Biochemist: How can a small protein cover exposed hydrophobic side chains while also satisfying the charged and polar groups around them? That is the problem at this largely helical site on the DUF3572 domain-containing protein from Martelella.

The target sequence is: MQNFADPSENPSREHALAVEILVWLSGEPELLNRFSALTGINIGELRALSQSPGFESAMIGFIAGHEPTLMAFCHDCKVKPETVSHAWQKLEYGGQVD

The starting minibinder, 79 residues long, is: NNDDLKIELGPEDVPLIIVVATLYDNQKGKIERRRKRYGLSSEQVEELFVDMIRSQFRHKSELEQRKAVGIIRRRVRAA

The predicted pose of the binder on its target:
Amino acid sequence: MQNFADPSENPSREHALAVEILVWLSGEPELLNRFSALTGINIGELRALSQSPGFESAMIGFIAGHEPTLMAFCHDCKVKPETVSHAWQKLEYGGQVD
Amino acid sequence: NNDDLKIELGPEDVPLIIVVATLYDNQKGKIERRRKRYGLSSEQVEELFVDMIRSQFRHKSELEQRKAVGIIRRRVRAA
């Protein structure tokens, strides 16, 4: 089946990264437990979270806040740690333009 | 490929089911706009969702990818 890609429909880089993290967590019971413990967000709340303005911060902050988790994610998903750090910094400072 | 629909899911797959549902919610508007723009069949729409799932799960095991594909096919067909 041919891919009907449309460039105008690309998600933000931060959203795309958050989705990669979500998918990475999906098969990892211990990581999901840690995510819930640190964020207070239960597995059943993930659908609602994904549609909220806090989604990117919750997912990216979880990875960025714990170096062993960051390195595991980056290794498994072939993402540079700098990509995660940059995204977290942007979200933490609100992406404001002076 | 309907063989993915035959893969049994258990309680341990609940997180995967939720994540696939989340991806469906996130993509359904975009794919519906493509359906209308290009006049896609229901089969073509289902395959767009499958392609999206394969891309998102590209770093996961083949078994997990097959499970995720089965889940998305069921959801799309139920919609």

Structural biologist: Every structure and every change in binding here is a computational prediction, unconfirmed by measurement. Initially, the binder's first helix lies against target L22, V23, L32 and I43, while its F57 and the following loop meet target E20, V23, W24 and C77. Each design is built on the best so far, the template, and compared with it.

Biochemist: T22Y with R37H would impair recognition of the target. True?

Structural biologist: True, predicted recognition is impaired. Binder T22, in helix 1, rests against target L22 and R47, whereas binder R37 has no consistent partner. The variant cannot be placed reliably on the target. Tyrosine may be too bulky here, though the two substitutions are not separated.

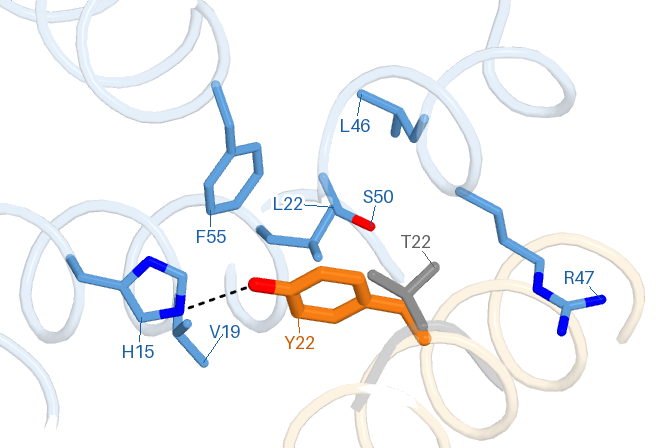
Binder T22Y near target L22, L46, R47 and S50, with the old side chain gray, the new one orange and target residues blue. The close-ups each come from a single predicted structure, whose polar contacts are dashed; the text counts only contacts that most of the models share.

Biochemist: Where does the L16S design land relative to the template?

Structural biologist: Below it in predicted binding. Binder L16, in helix 1, only grazes target S26, yet with serine the binding mode becomes uncertain. So slight a contact does not readily explain the loss.

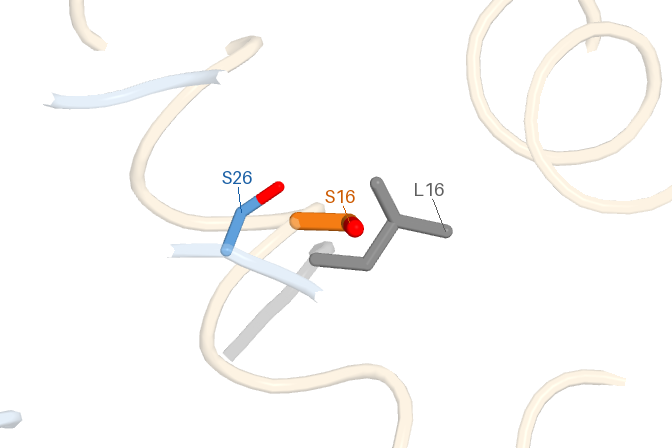
Binder L16S beside target S26.

Biochemist: Does V19R show enhanced affinity over the template?

Structural biologist: No, computed affinity is greatly diminished. Binder V19 sits in helix 1 against target L22, V23 and S26, and arginine leaves no convincing arrangement. A long, charged side chain probably fits poorly on that largely nonpolar patch.

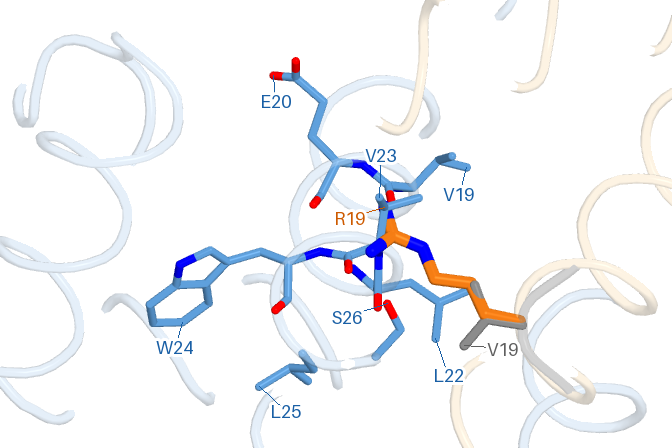
Binder V19R, laid onto the template's pose, near target L22, V23 and S26.

Biochemist: True or false: V19T with E47Q changes binding very little.

Structural biologist: False; predicted binding deteriorates sharply, with no dependable placement. Threonine is about valine's size but would bring a hydroxyl toward target L22 and V23, so polarity may be the trouble. Binder E47, in helix 2, has no regular target contact, but its substitution could contribute.

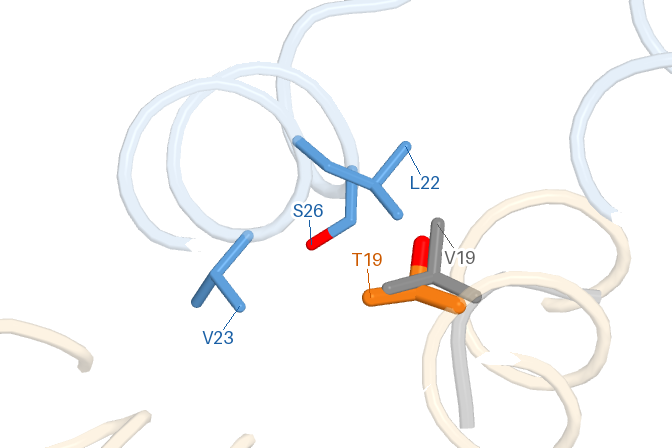
Binder V19T with target L22, V23 and S26.

Biochemist: Is the design with L23Y and R75I a weaker or stronger partner?

Structural biologist: Much weaker, by prediction. Binder L23, in helix 1, brushes target V19 and V23, while binder R75, in helix 3, lies near the similarly charged target R47. Removing that repulsion sounds helpful, but the variant has no trustworthy bound arrangement. Tyrosine might crowd the interface, though either substitution could be responsible.

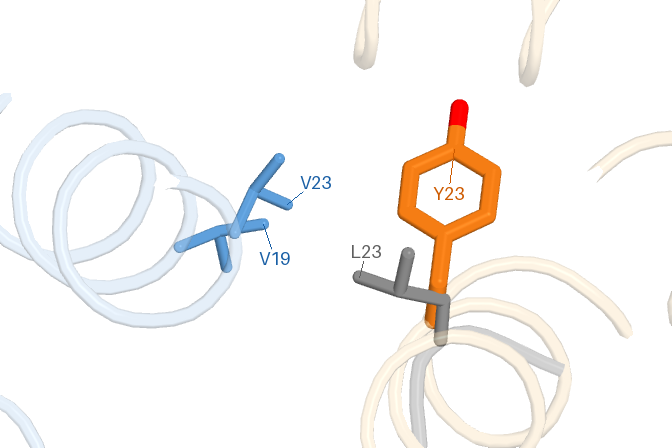
Binder L23Y with target V19 and V23.

Biochemist: R58L would impair recognition. Is that true?

Structural biologist: Yes, modelled recognition suffers badly, and the starting design remains the template. Binder R58, in the loop after helix 2, forms a salt bridge with target E20. Leucine cannot pair with a carboxylate, which plausibly explains why the complex becomes ill defined.

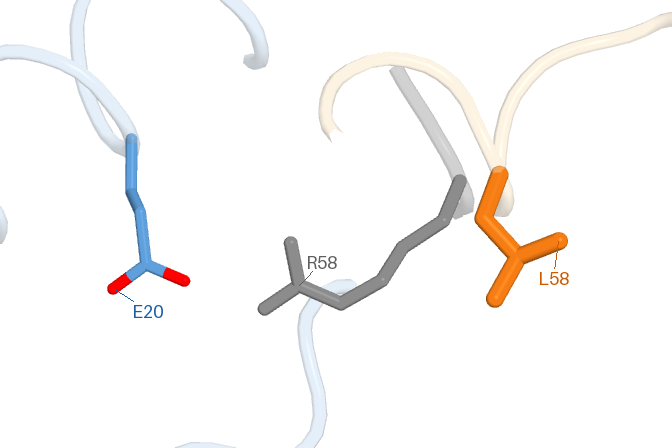
Binder R58L beside target E20.

Biochemist: Where does N26D with M52Y land against the template?

Structural biologist: Far above it in predicted binding, so both substitutions enter the template. Binder N26, in helix 1, only skims target H15, V19, S50 and Q51, whereas aspartate makes a hydrogen bond to H15. In helix 2, binder M52 has no stable partner, and tyrosine just reaches target V19. A carboxylate is a good acceptor for a histidine NH, making that bond an attractive explanation, but neither substitution is seen alone.

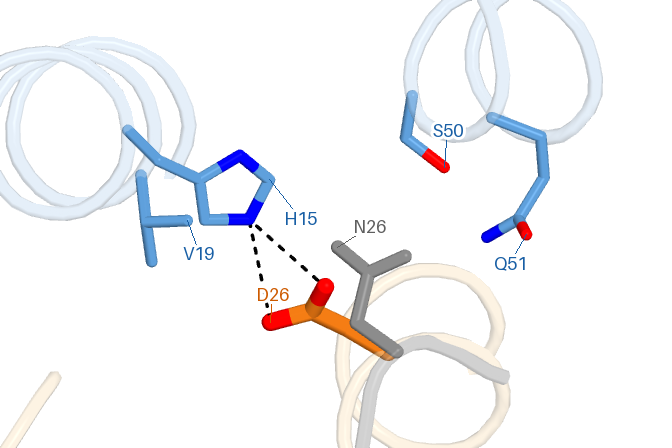
Binder N26D with target H15, V19, S50 and Q51.

Biochemist: Does K60M enhance affinity over this template?

Structural biologist: No, expected affinity is diminished. Binder K60, in the loop, lies along target V23 and W24 and hydrogen-bonds to their backbone. Methionine preserves the packing but loses the hydrogen bonding, suggesting that lysine's ammonium group contributes something a nonpolar chain cannot.

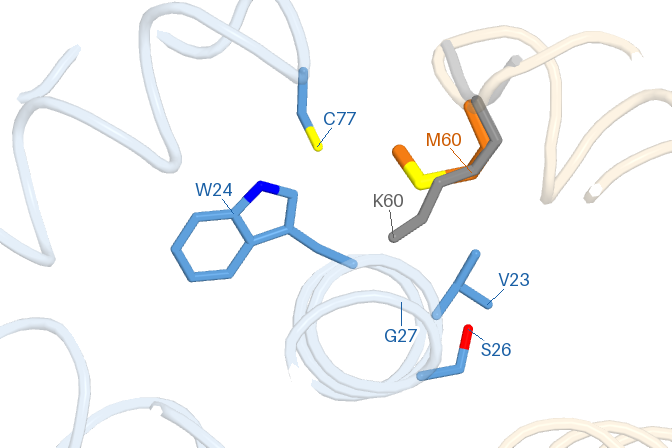
Binder K60M with target V23, W24, S26, G27 and C77.

Biochemist: True or false: I18Y with H59N makes little difference to binding.

Structural biologist: False; computed binding falls steeply. In helix 1, binder I18 contacts target I43, and tyrosine keeps that contact and adds target G44, but binder P15 loses its hold on I43. In the loop, binder H59 nestles against target C77 and K78 and hydrogen-bonds to the C77 backbone, while asparagine merely grazes target D76 and C77. Losses in either region could outweigh the added contact.

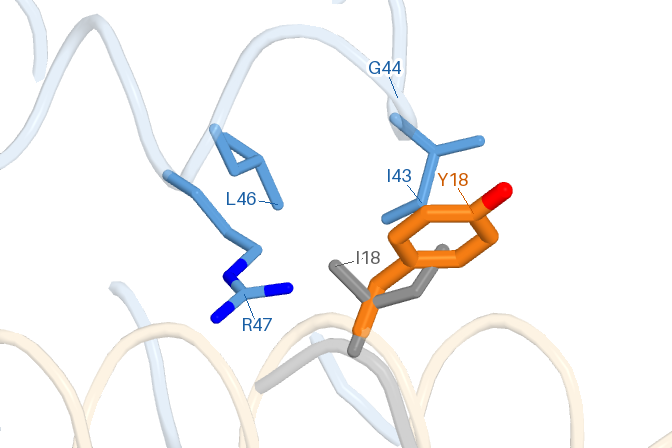
Binder I18Y with target I43, G44, L46 and R47.

Biochemist: Do S42K and E64R together make a weaker or stronger partner?

Structural biologist: A far weaker one, the prediction says. Binder E64, in helix 3, hydrogen-bonds to target S26, while binder S42, in helix 2, makes no lasting contact. The variant has no clear placement. Replacing an acceptor with a longer, positive donor could spoil the serine interaction, although S42K cannot be excused.

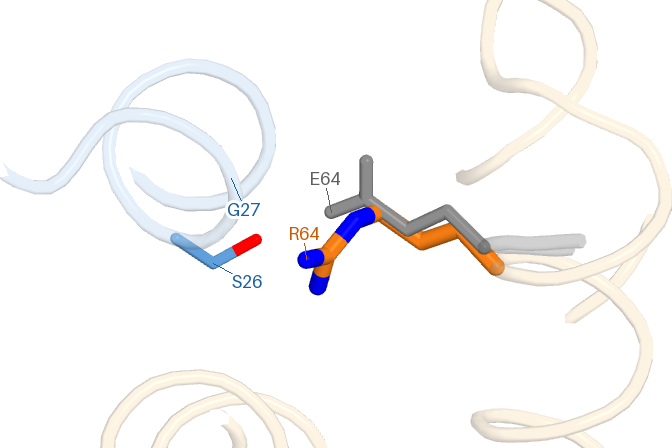
Binder E64R beside target S26 and G27.

Biochemist: F57Q would impair recognition. True?

Structural biologist: True, and the predicted impairment is severe. Binder F57, at the end of helix 2, presses on target V23, and with glutamine no reliable complex emerges. A polar amide is probably a poor replacement for that broad hydrophobic ring.

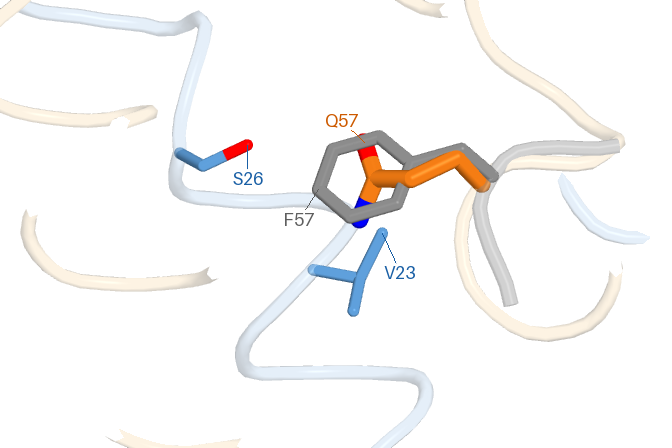
Binder F57Q, laid onto the template's pose, with target V23 and S26.

Biochemist: Where does T22A stand relative to the template?

Structural biologist: Above it in modelled binding, and it becomes the new template. Threonine touches target L22 and R47; alanine retains only the R47 contact, while binder D25 gains packing against target Q51. The smaller side chain may let helix 1 settle more comfortably, which also fits the decline in the design containing T22Y.

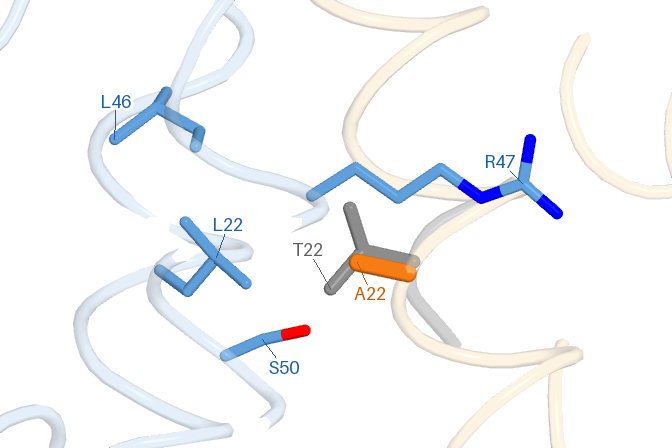
Binder T22A with target L22, L46, R47 and S50.

Biochemist: Does Q27M show enhanced affinity?

Structural biologist: No, predicted affinity is comparable, so the template keeps glutamine. Binder Q27, in helix 1, has no persistent partner, and methionine reaches target F4. That residue lies in a loop near the target's N terminus, where flexibility might limit the value of extra packing.

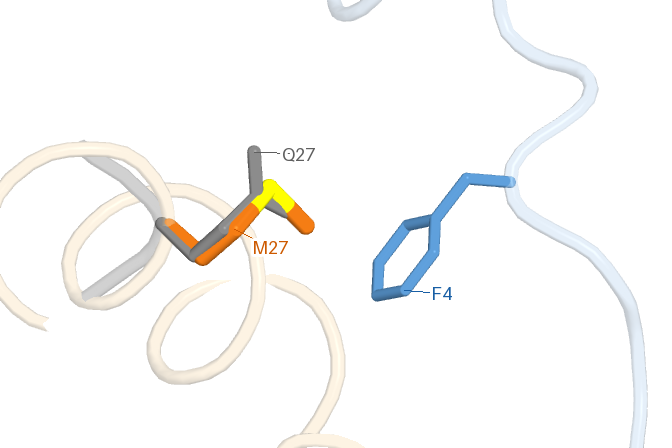
Binder Q27M beside target F4.

Biochemist: True or false: F57I changes binding very little.

Structural biologist: False; binding is predicted to deteriorate greatly. Where phenylalanine rests on target V23, isoleucine leaves the binder's position unresolved. Taken with F57Q, this suggests that hydrophobicity is not enough, and that the ring's reach or flat shape matters.

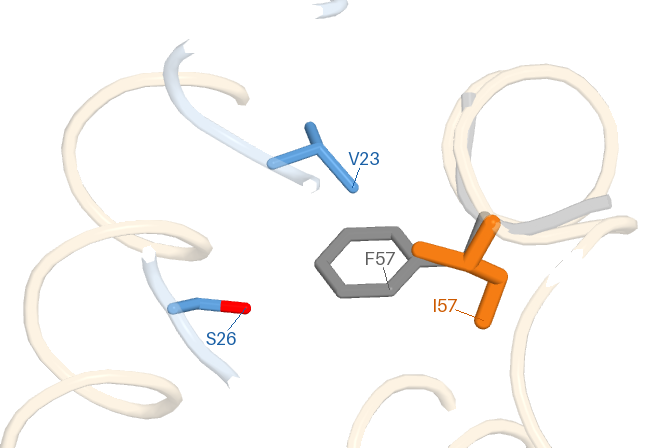
Binder F57I with target V23 and S26.

Biochemist: Is the design with A21Q and K60S a weaker or stronger partner?

Structural biologist: Far weaker, as computed. At binder position 21, in helix 1, glutamine meets target R47 just as alanine does. Serine at binder position 60, however, loses the backbone hydrogen bonding and packing with target V23 and W24, scarcely reaching V23, and the binder shifts. That agrees with K60M in pointing to lysine's value, though A21Q may share the blame.

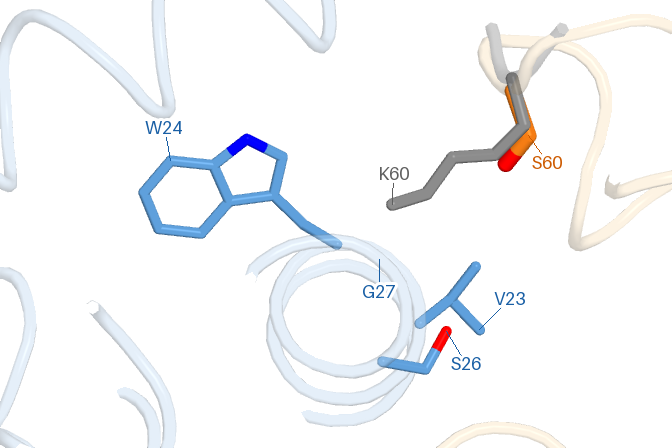
Binder K60S with target V23, W24, S26 and G27.

Biochemist: D51P with Q56M would impair recognition. True?

Structural biologist: Not true; predicted recognition stays about level, and neither substitution is kept. Both are in helix 2, where position 51 has no regular target contact before or after. Binder Q56 lies against target V19, methionine extends that packing to target E20 and V23, and binder P15 picks up target S26. Either these contacts add little, or proline's tendency to disrupt helices offsets them.

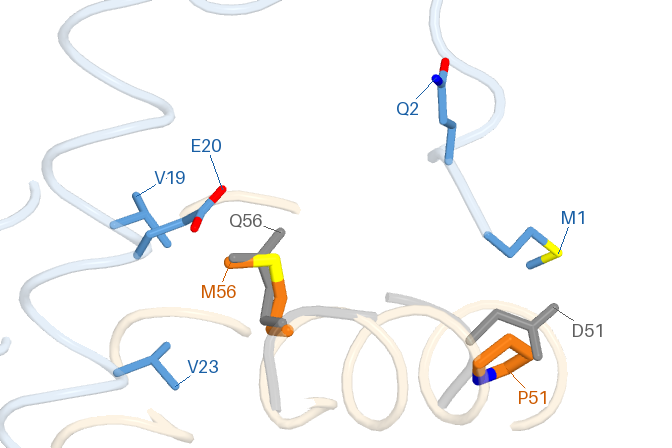
Binder Q56M and D51P with target M1, Q2, V19, E20 and V23.

Biochemist: Which design is best overall?

Structural biologist: The one carrying T22A, N26D and M52Y. It is predicted to bind far better than the start, and its interface is modelled with confidence.

Its sequence is: NNDDLKIELGPEDVPLIIVVAALYDDQKGKIERRRKRYGLSSEQVEELFVDYIRSQFRHKSELEQRKAVGIIRRRVRAA

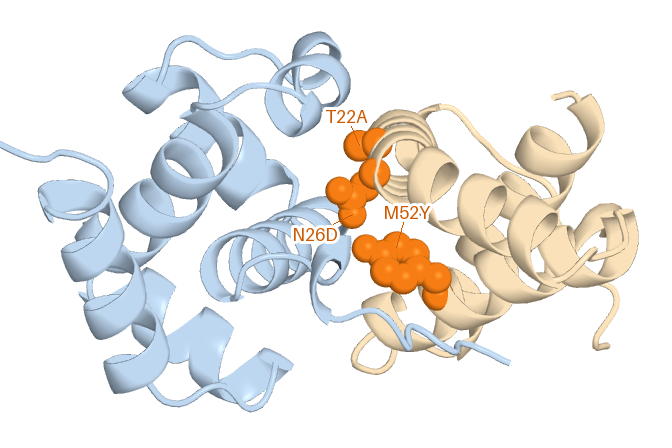
The whole final complex, with the target pale blue, the binder pale orange and the side chains changed by T22A, N26D and M52Y as orange spheres.

Biochemist: What does this target want from a binder, then?

Structural biologist: The predictions favor a closely fitted nonpolar center: binder V19 against target L22 and V23, and an aromatic F57, alongside binder L23, on target V23. Binder P15 and I18 cover target I43. Position 22 does best with small alanine, and leucine is preferred to serine at 16, for unclear reasons.

Around that center, they favor matched polar partners, most clearly binder R58 for target E20 and binder K60 for the backbone of target V23 and W24. The best design also pairs binder D26 with target H15, binder H59 with target C77 and binder E64 with target S26, though the evidence there comes from paired substitutions, and D26 shares its credit with Y52. Salt bridges from binder D25 to target R47 and binder R33 to target E9 persist, but are never varied.

The predictions argue against charge or polarity at binder position 19, losing the ring at 57 and stripping the loop of its basic groups. More tentatively, they disfavor bulky aromatics at 22 and 23. Extra hydrophobic contact at 27 or 56 brings no evident computed gain in these designs.